Engineer: The target is a TIGR02647 family protein from a Parachlamydiaceae bacterium, possibly one domain of it: MGNKSHTKDEKLMVCLYETALEANDVHAQFSRYDIGGKIGLHPKGIDTICVLLLQANFIKKGDQDKILLTKNGEELVHRLLRE

The starting nanobody, numbered sequentially along its chain, is: QVQLQESGGGLVQPGGSLRLSCAASGRLSSNYVMSWFRQAPGKEREFVAVALRDGSDTFYADSVQGRFTVSRDDAKNTVYLQMNSLKPEDTAVYYCAIANGGLNLSNYDYWGQGTQVTVSA

Modelled complex:
């Protein structure tokens, strides 16, 4: 019935969330390229997506190339996963 | 294929209110995302608020939480930003943007021209 694929932005957010849950810290930092690589994204695409997610306050910068979820990002992912 | 027009900006005193409108013309998917951004002089554009789907899921930047409310009127293809308790820090050009097909921030396809909001001390 509701057969809807996630966009690349949404996949990145979900992957970041799931990786953070495995680490027992929803706001843990991870390399954006490790996260994007898990979902098959090209590094240039990862950069573009992360700039926009940062601007929209769904992620924030960690050390070096790392990213982590904001509270808004966590809430967005919860909504995405209920579908 | 979609055109956006913001309106409702203006000059207001601190503590005052304004209501911005963003009217969309053209074809929107059933799963579009509409966001408000703002840009103050000398600063990067920043996220303000987003309304997903039918407007039941809304998210706000921390700086405006509790003061701003986004809503949608899908019959008019219009989204609103009610701004209360305005502060001089809210002074900026406010933009609406639409991403068709769900949350697709890398691909905000349509942007408005912007409307100036000035909160003068």
């Amino acid at each position: 019935m509701g057969n809807k694929s996630h966009t690349k932005d949404e996949k990145l957010m979900v992957c970041l969330y799931e990786t953070a849950l495995e680490a027992n810290d929803v706001h843990a930092q991870f390399s954006r390229y490790d996260i994007g690589g898990k979902i098959g994204l090209h590094p240039k695409g990862i950069d573009t997506i992360c700039v926009l997610l940062l601007q929209a306050n769904f992620i924030k910068k960690g050390d070096q190339d790392k990213i982590l979820l904001t509270k808004n990002g966590e809430e967005l992912v919860h909504r995405l996963l209920r579908e | 294929q979609v055109q956006l027009q913001e309106s409702g900006g203006g000059l207001v005193q601190p503590g005052g209110s304004l209501r911005l409108s963003c009217a969309a013309s053209g074809r929107l998917s059933s799963n579009y995302v509409m966001s408000w951004f703002r840009q103050a002089p000398g600063k990067e554009r920043e996220f303000v608020a987003v309304a997903l789907r039918d407007g039941s899921d809304t998210f706000y930047a921390d700086s405006v939480q509790g003061r701003f409310t986004v809503s949608r009127d899908d019959a008019k293809n219009t989204v609103y930003l009610q701004m209360n308790s305005l502060k001089p820090e809210d002074t900026a050009v406010y933009y609406c943007a639409i991403a068709n097909g769900g949350l697709n921030l890398s691909n905000y396809d349509y942007w408005g021209q912007g409307t100036q909001v000035t909160v003068s001390a």

Analyst: All structures and outcomes here are model predictions, untested by experiment.

Engineer: How would F59R+G102A+L103F change the binder's engagement with the target?

Analyst: It weakens predicted engagement, so the starting design remains the running best. Position 59 is in CDR2, and 102 and 103 are in CDR3. Neither design has a reliable pose, so contacts cannot explain the difference.

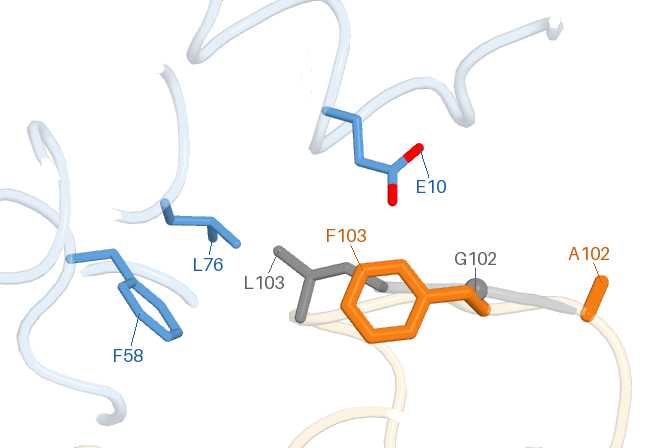
Binder swaps L103F and G102A near target E10, F58 and L76, with old side chains gray, new ones orange and target residues blue. In every panel, a dashed line is a polar contact in that particular model; some don't hold up in repeat predictions, and the text doesn't count them.

Engineer: Does R53W+F59S+G101K hurt binding?

Analyst: No, it is predicted to help, and this mutant becomes the running best. A credible pose appears. In CDR2, W53 lies against target L76 and L80, a natural hydrophobic match. S59 hydrogen-bonds to target N72 and the A56 backbone while resting on F58. K101 in CDR3 only grazes target T7. The swaps share the credit.

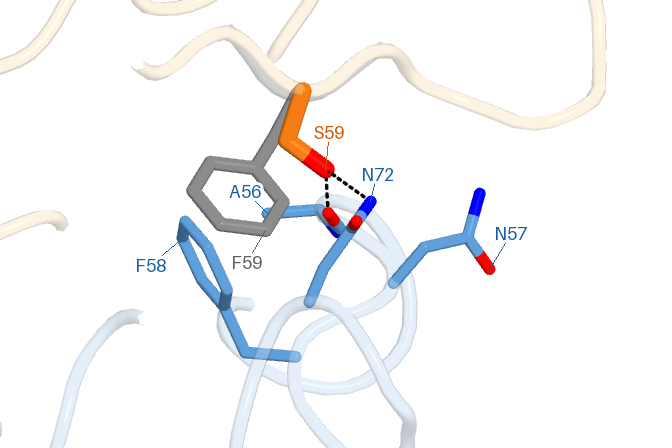
Binder F59S, with the old binder overlaid on the new pose, beside target A56, N57, F58 and N72.

Engineer: Briefly, how does D54E+L105H change binding?

Analyst: It sharply erodes predicted binding, and the pose becomes uncertain. D54 in CDR2 only brushes target R79, whereas L105 in CDR3 packs against target L52 and L53 and hydrogen-bonds to D9 through its backbone. Polar histidine may suit those leucines poorly, though neither swap is isolated.

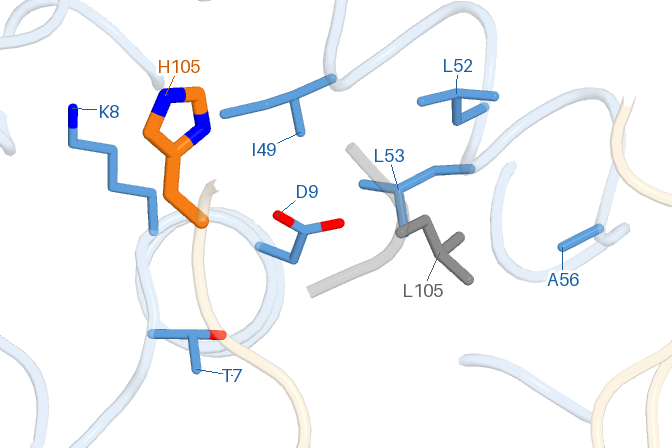
Binder L105H overlaid on the earlier pose, near target D9, L52 and L53.

Engineer: How do you rate D57L+S59F+N104T?

Analyst: Harmful, most likely, with no dependable pose predicted. Binder D57 in CDR2 forms a salt bridge with target R79, though it sits near the like-charged E75. Leucine cannot make that bridge, and phenylalanine lacks the hydroxyl of S59. N104 in CDR3 leans on target T7. Any of these swaps could contribute.

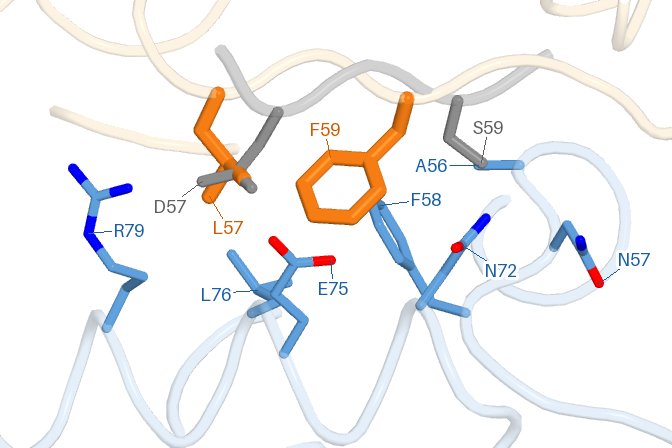
Binder S59F and D57L near target F58, N72, E75 and R79.

Engineer: Is S59V+L103Q a favourable change?

Analyst: No, it is predicted to be very unfavourable, with no clear placement. Valine cannot replace the side-chain hydrogen bonding of binder S59. Glutamine puts a polar group where L103 packs against target D9 and E10 and makes backbone hydrogen bonds to T7 and E10. Either could be responsible.

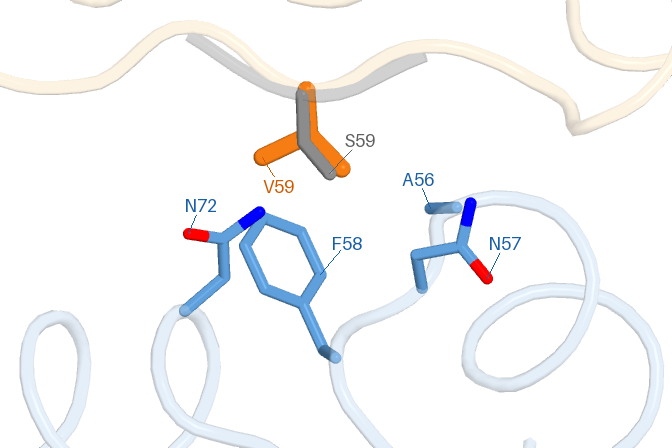
Binder S59V overlaid on the earlier pose, beside target A56, F58 and N72.

Engineer: Does L103S alone weaken the interaction?

Analyst: Yes, greatly in the prediction, and the pose is no longer trustworthy. Serine has the same backbone groups, so I infer that the leucine's nonpolar bulk holds this part of CDR3 where it can bond to target T7 and E10.

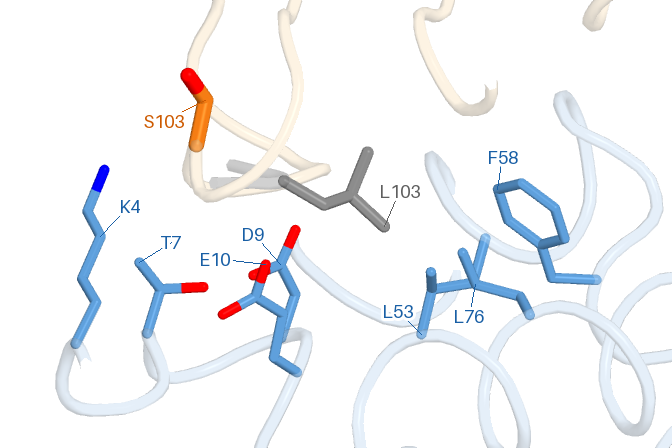
Binder L103S near target T7, D9, E10, F58 and L76.

Engineer: How would Y108A change engagement?

Analyst: It greatly strengthens predicted engagement, giving a new running best. Neither side chain at this CDR3 position touches the target consistently, so the effect looks indirect. Binder L52 gains target L76, L103 gains target F58, and S106 hydrogen-bonds to target D9, while L105 loses target L53. Removing the ring may let the loop settle differently.

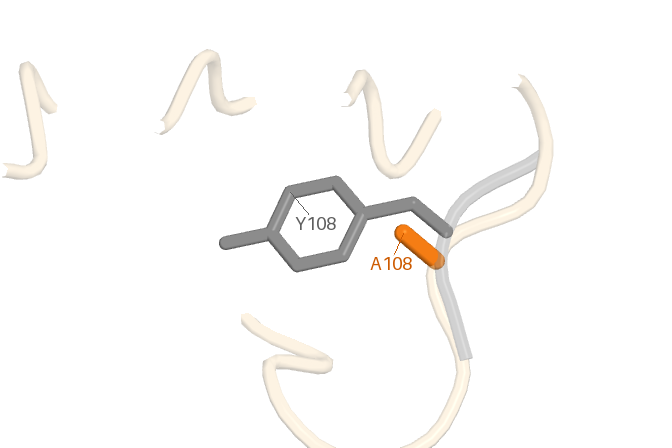
Binder Y108A, with no target residue close enough to draw.

Engineer: Does W53R+S59F hurt binding?

Analyst: Yes, it is expected to hurt. Both swaps restore starting residues. W53 covers target L76, R79 and L80, while arginine finds no steady partner. F59 touches target F58 and N72 but lacks serine's hydrogen bonds. Binder Y60 and D62, in the framework, also lose their bonds to target N57, and binder L52 leaves target L76.

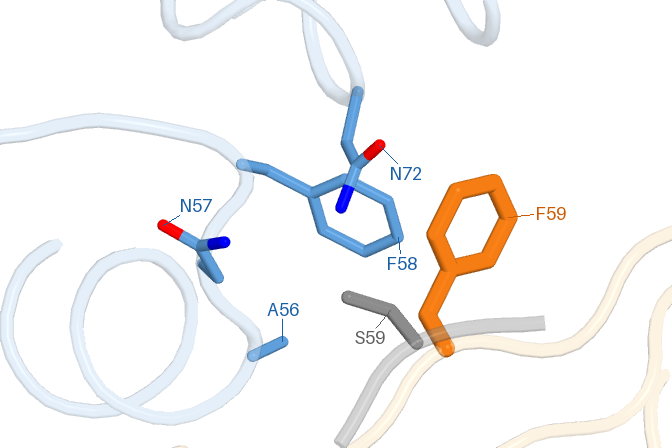
Binder S59F beside target A56, N57, F58 and N72.

Engineer: What does V50I+L52F do to binding?

Analyst: It leaves predicted binding about as is, and the running best stays. Both CDR2 positions still rest on target F58, and F52 keeps target L76 and adds R79. However, binder W53 loses target L76 and L80, and L103 loses target F58. The extra bulk seems to trade one contact for another.

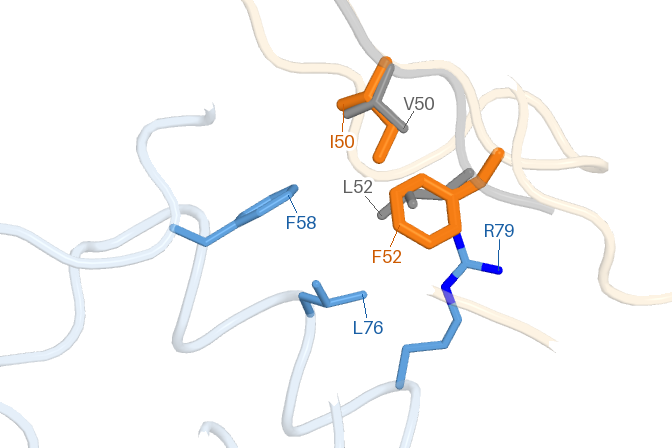
Binder L52F and V50I near target F58, L76 and R79.

Engineer: What is your rating of D54L+S59L+S106T?

Analyst: Very harmful, most likely, with no reliable pose modelled. Binder D54 has little contact to lose, but leucine at 59 removes the hydroxyl beside target A56 and N72. Threonine adds a branch where S106, in CDR3, bonds to target D9. Their effects cannot be separated.

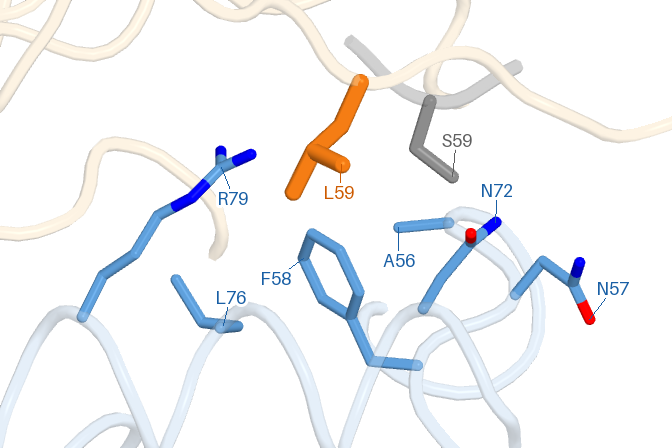
Binder S59L near target A56, F58 and N72.

Engineer: Would W53Q+G102H+L105H be favourable?

Analyst: No, strongly unfavourable in the prediction, and the docking becomes uncertain. Polar residues replace binder W53, on target L76 and L80, and L105, on target L52. Histidine also adds bulk where G102 skims target T7 and E10. Lost hydrophobic packing and crowding are both plausible.

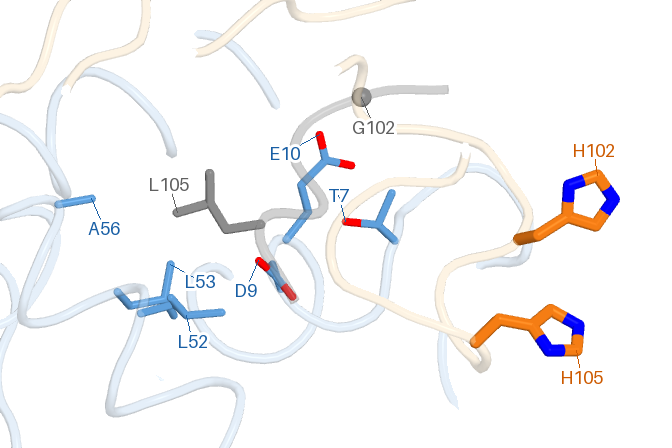
Binder L105H and G102H overlaid on the earlier pose, near target T7, D9, E10 and L52.

Engineer: Does L52Y+G102A+S106F weaken the interaction?

Analyst: Yes, the modelled interaction is far weaker, with no settled pose. Every swap adds size. Tyrosine brings a hydroxyl toward nonpolar target F58 and L76, alanine restricts a flexible glycine position, and phenylalanine cannot replace the hydrogen bond from S106 to target D9. None can be singled out.

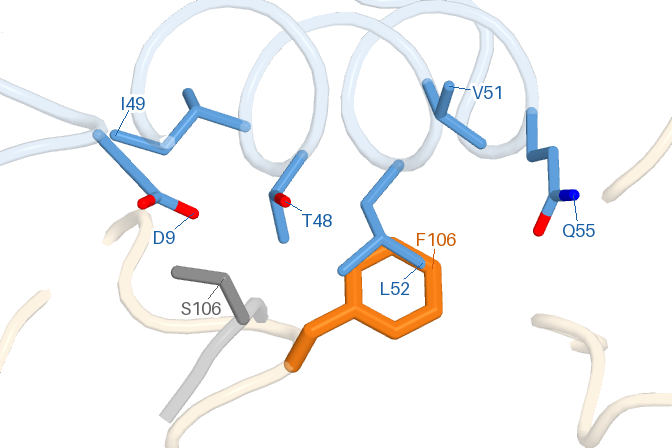
Binder S106F overlaid on the earlier pose, near target D9, T48, I49 and L52.

Engineer: How would N31H+S59K alter engagement?

Analyst: It greatly weakens predicted engagement. Position 31 in CDR1 makes no steady contact either way, which casts suspicion on K59. It touches target F58 and N72 without serine's hydrogen bonds. Binder V50, L52 and Y60 also lose contacts with target F58, L76 and N57, respectively, suggesting that the long side chain displaces its neighbours.

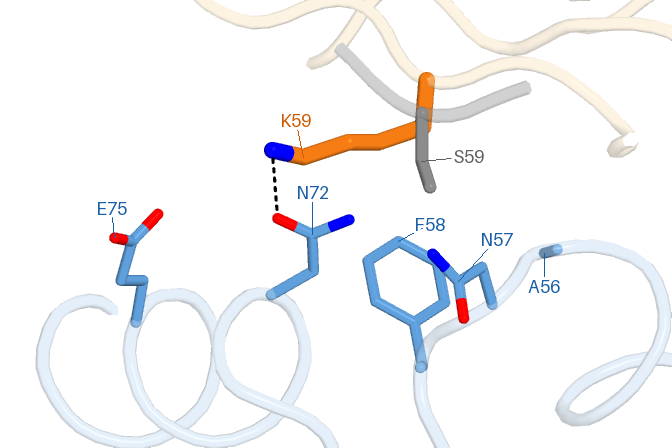
Binder S59K beside target A56, N57, F58 and N72.

Engineer: Does L103N hurt binding?

Analyst: Yes, severely in the prediction, leaving no convincing pose. Binder L103 now packs against target F58 as well as D9 and E10. Asparagine is close to leucine in size but polar, so together with L103S this suggests the position needs hydrophobic character.

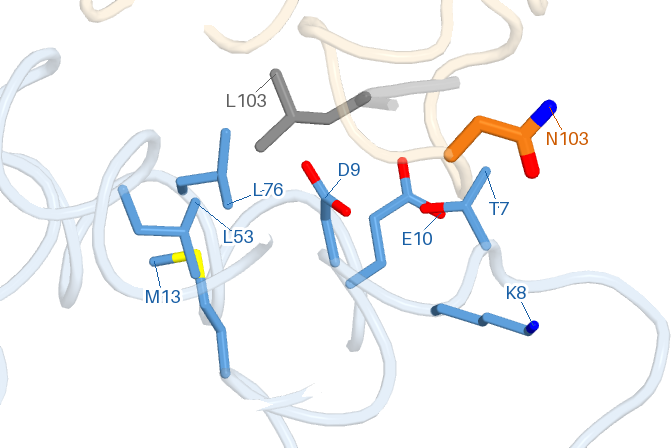
Binder L103N overlaid on the earlier pose, near target T7, D9, E10 and L76.

Engineer: In short, how does K101P affect binding?

Analyst: It badly erodes predicted binding, and the pose turns doubtful. Binder K101 only grazes target T7 and E10, so contacts explain little. Proline may distort the CDR3 backbone, or the positive charge may be useful near the target's acidic residues.

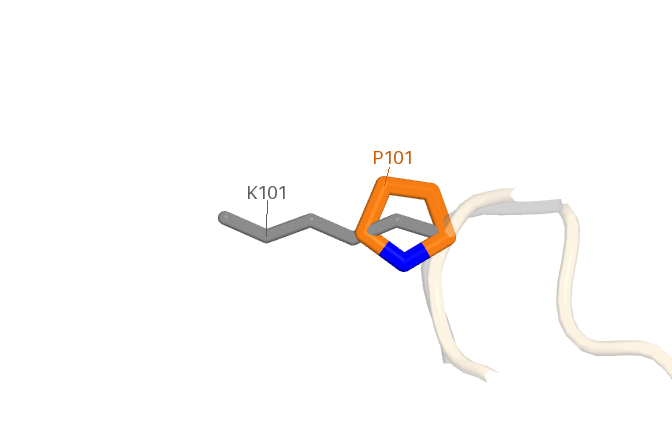
Binder K101P overlaid on the earlier pose, with no target residue close enough to draw.

Engineer: How would you rate D54Y+D57G?

Analyst: Highly beneficial by prediction, and it becomes the running best. Where binder D54 just brushes target R79, Y54 lies along E75, L76 and R79 and hydrogen-bonds to the L76 backbone. G57 makes no steady contact, giving up the R79 salt bridge but removing a negative charge near target E75. Binder W53 and S56 gain hydrogen bonds to target E83 and E75, respectively, while the W53 contact with R79 and the S106 bond to D9 disappear. Glycine may make room for the ring, but the credit is joint.

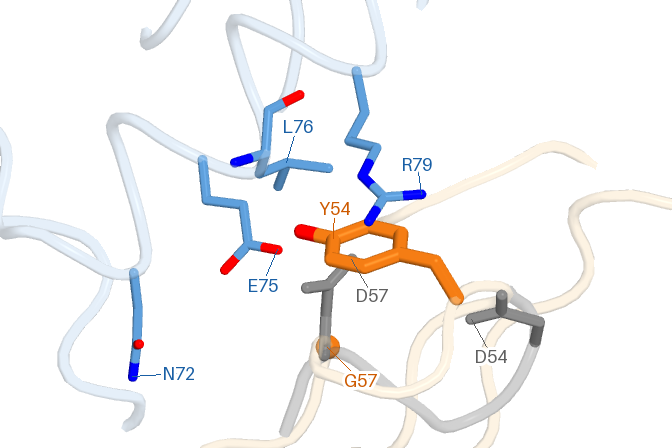
Binder D54Y and D57G, with the old binder overlaid on the new pose, near target N72, E75, L76 and R79.

Engineer: Is G102L a favourable swap?

Analyst: No, it is expected to be very unfavourable. Glycine only skims target T7 and E10. Leucine reaches target L80, but binder L103 loses target F58. The loop probably needs glycine's small size or flexibility to seat L103.

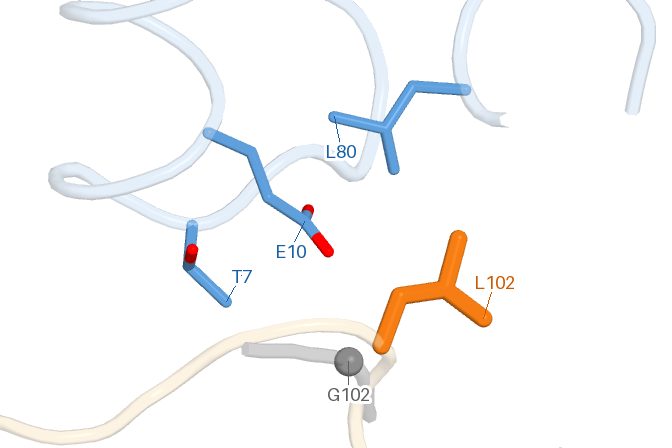
Binder G102L near target T7, E10 and L80.

Engineer: Does L52F on its own weaken the interaction?

Analyst: Yes, it weakens the predicted interaction. Phenylalanine touches target F58 and L76 just as leucine does, but binder W53 loses its packing on target L76 and L80 and its bond to E83. As with V50I+L52F, the ring appears to unseat the tryptophan.

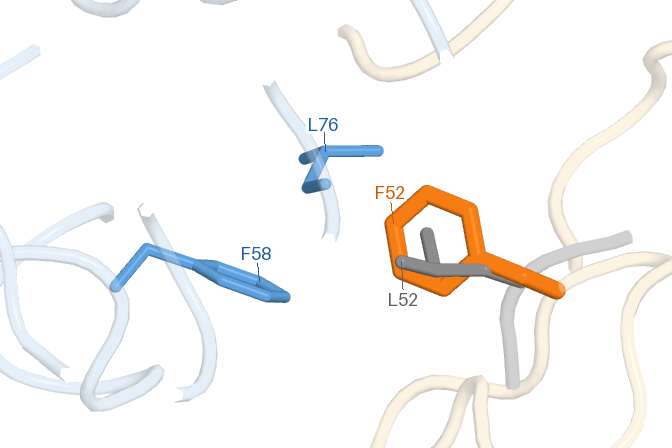
Binder L52F beside target F58 and L76.

Engineer: How would G102L+N104F+L105S change engagement?

Analyst: It weakens predicted engagement greatly. Binder L102 contacts target E10 and L76, F104 meets target L52 instead of T7, and K101 picks up T7. But S105 scarcely reaches target L52 and lacks the backbone bond to D9, L103 loses its bond to T7, and binder L52 leaves target L76. CDR3 seems to shift out of place, though G102L alone already carries a large predicted cost.

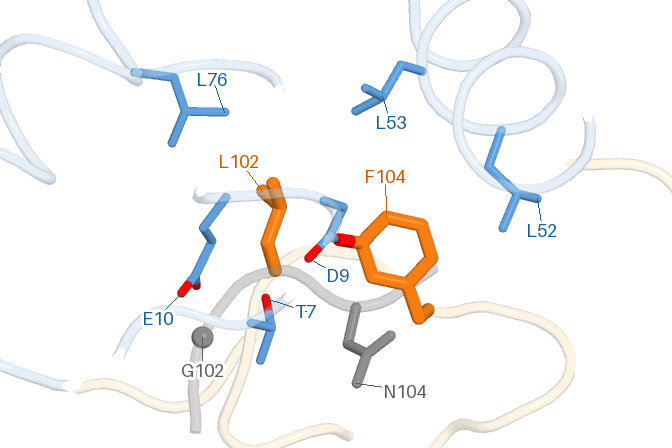
Binder G102L and N104F near target T7, E10, L52 and L76.

Engineer: Which design is best overall?

Analyst: The one carrying R53W+D54Y+D57G+F59S+G101K+Y108A, with a confident modelled interface and far better predicted binding than the start: QVQLQESGGGLVQPGGSLRLSCAASGRLSSNYVMSWFRQAPGKEREFVAVALWYGSGTSYADSVQGRFTVSRDDAKNTVYLQMNSLKPEDTAVYYCAIANKGLNLSNADYWGQGTQVTVSA

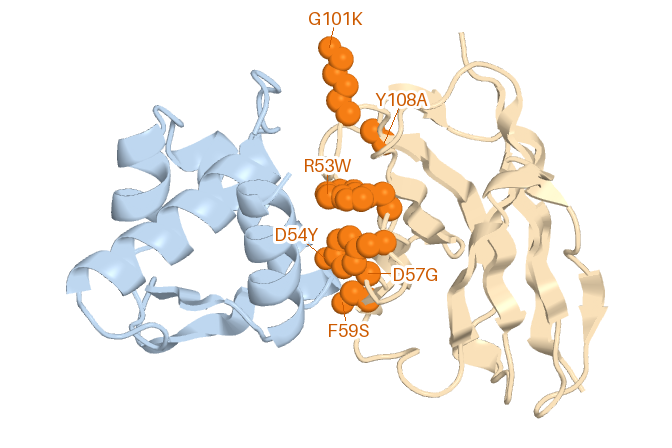
The final complex, with the target pale blue, the binder pale orange and side chains that differ from the start as orange spheres.

Engineer: What does this target want from a binder?

Analyst: The predictions favour hydrophobic cover for target F58, L76 and L80, edged with hydrogen bonds. In CDR2, that means compact V50 and L52, with aromatics at 53 and 54 that both pack and bond, the latter paired with G57. S56 bonds to target E75, and a small hydroxyl at 59 suits target A56 and N72. In the framework, F47 rests on target Q55 and A56, while Y60 and D62 bond to target N57.

In CDR3, they favour leucines at 103 and 105, whose backbones bond to target T7, D9 and E10, along with glycine at 102 and alanine over tyrosine at 108. They argue against polar residues at 103, proline at 101, bulk at 102 and a ring at 52. Replacing S59 or L105 also looks risky, though those swaps only ever come with others.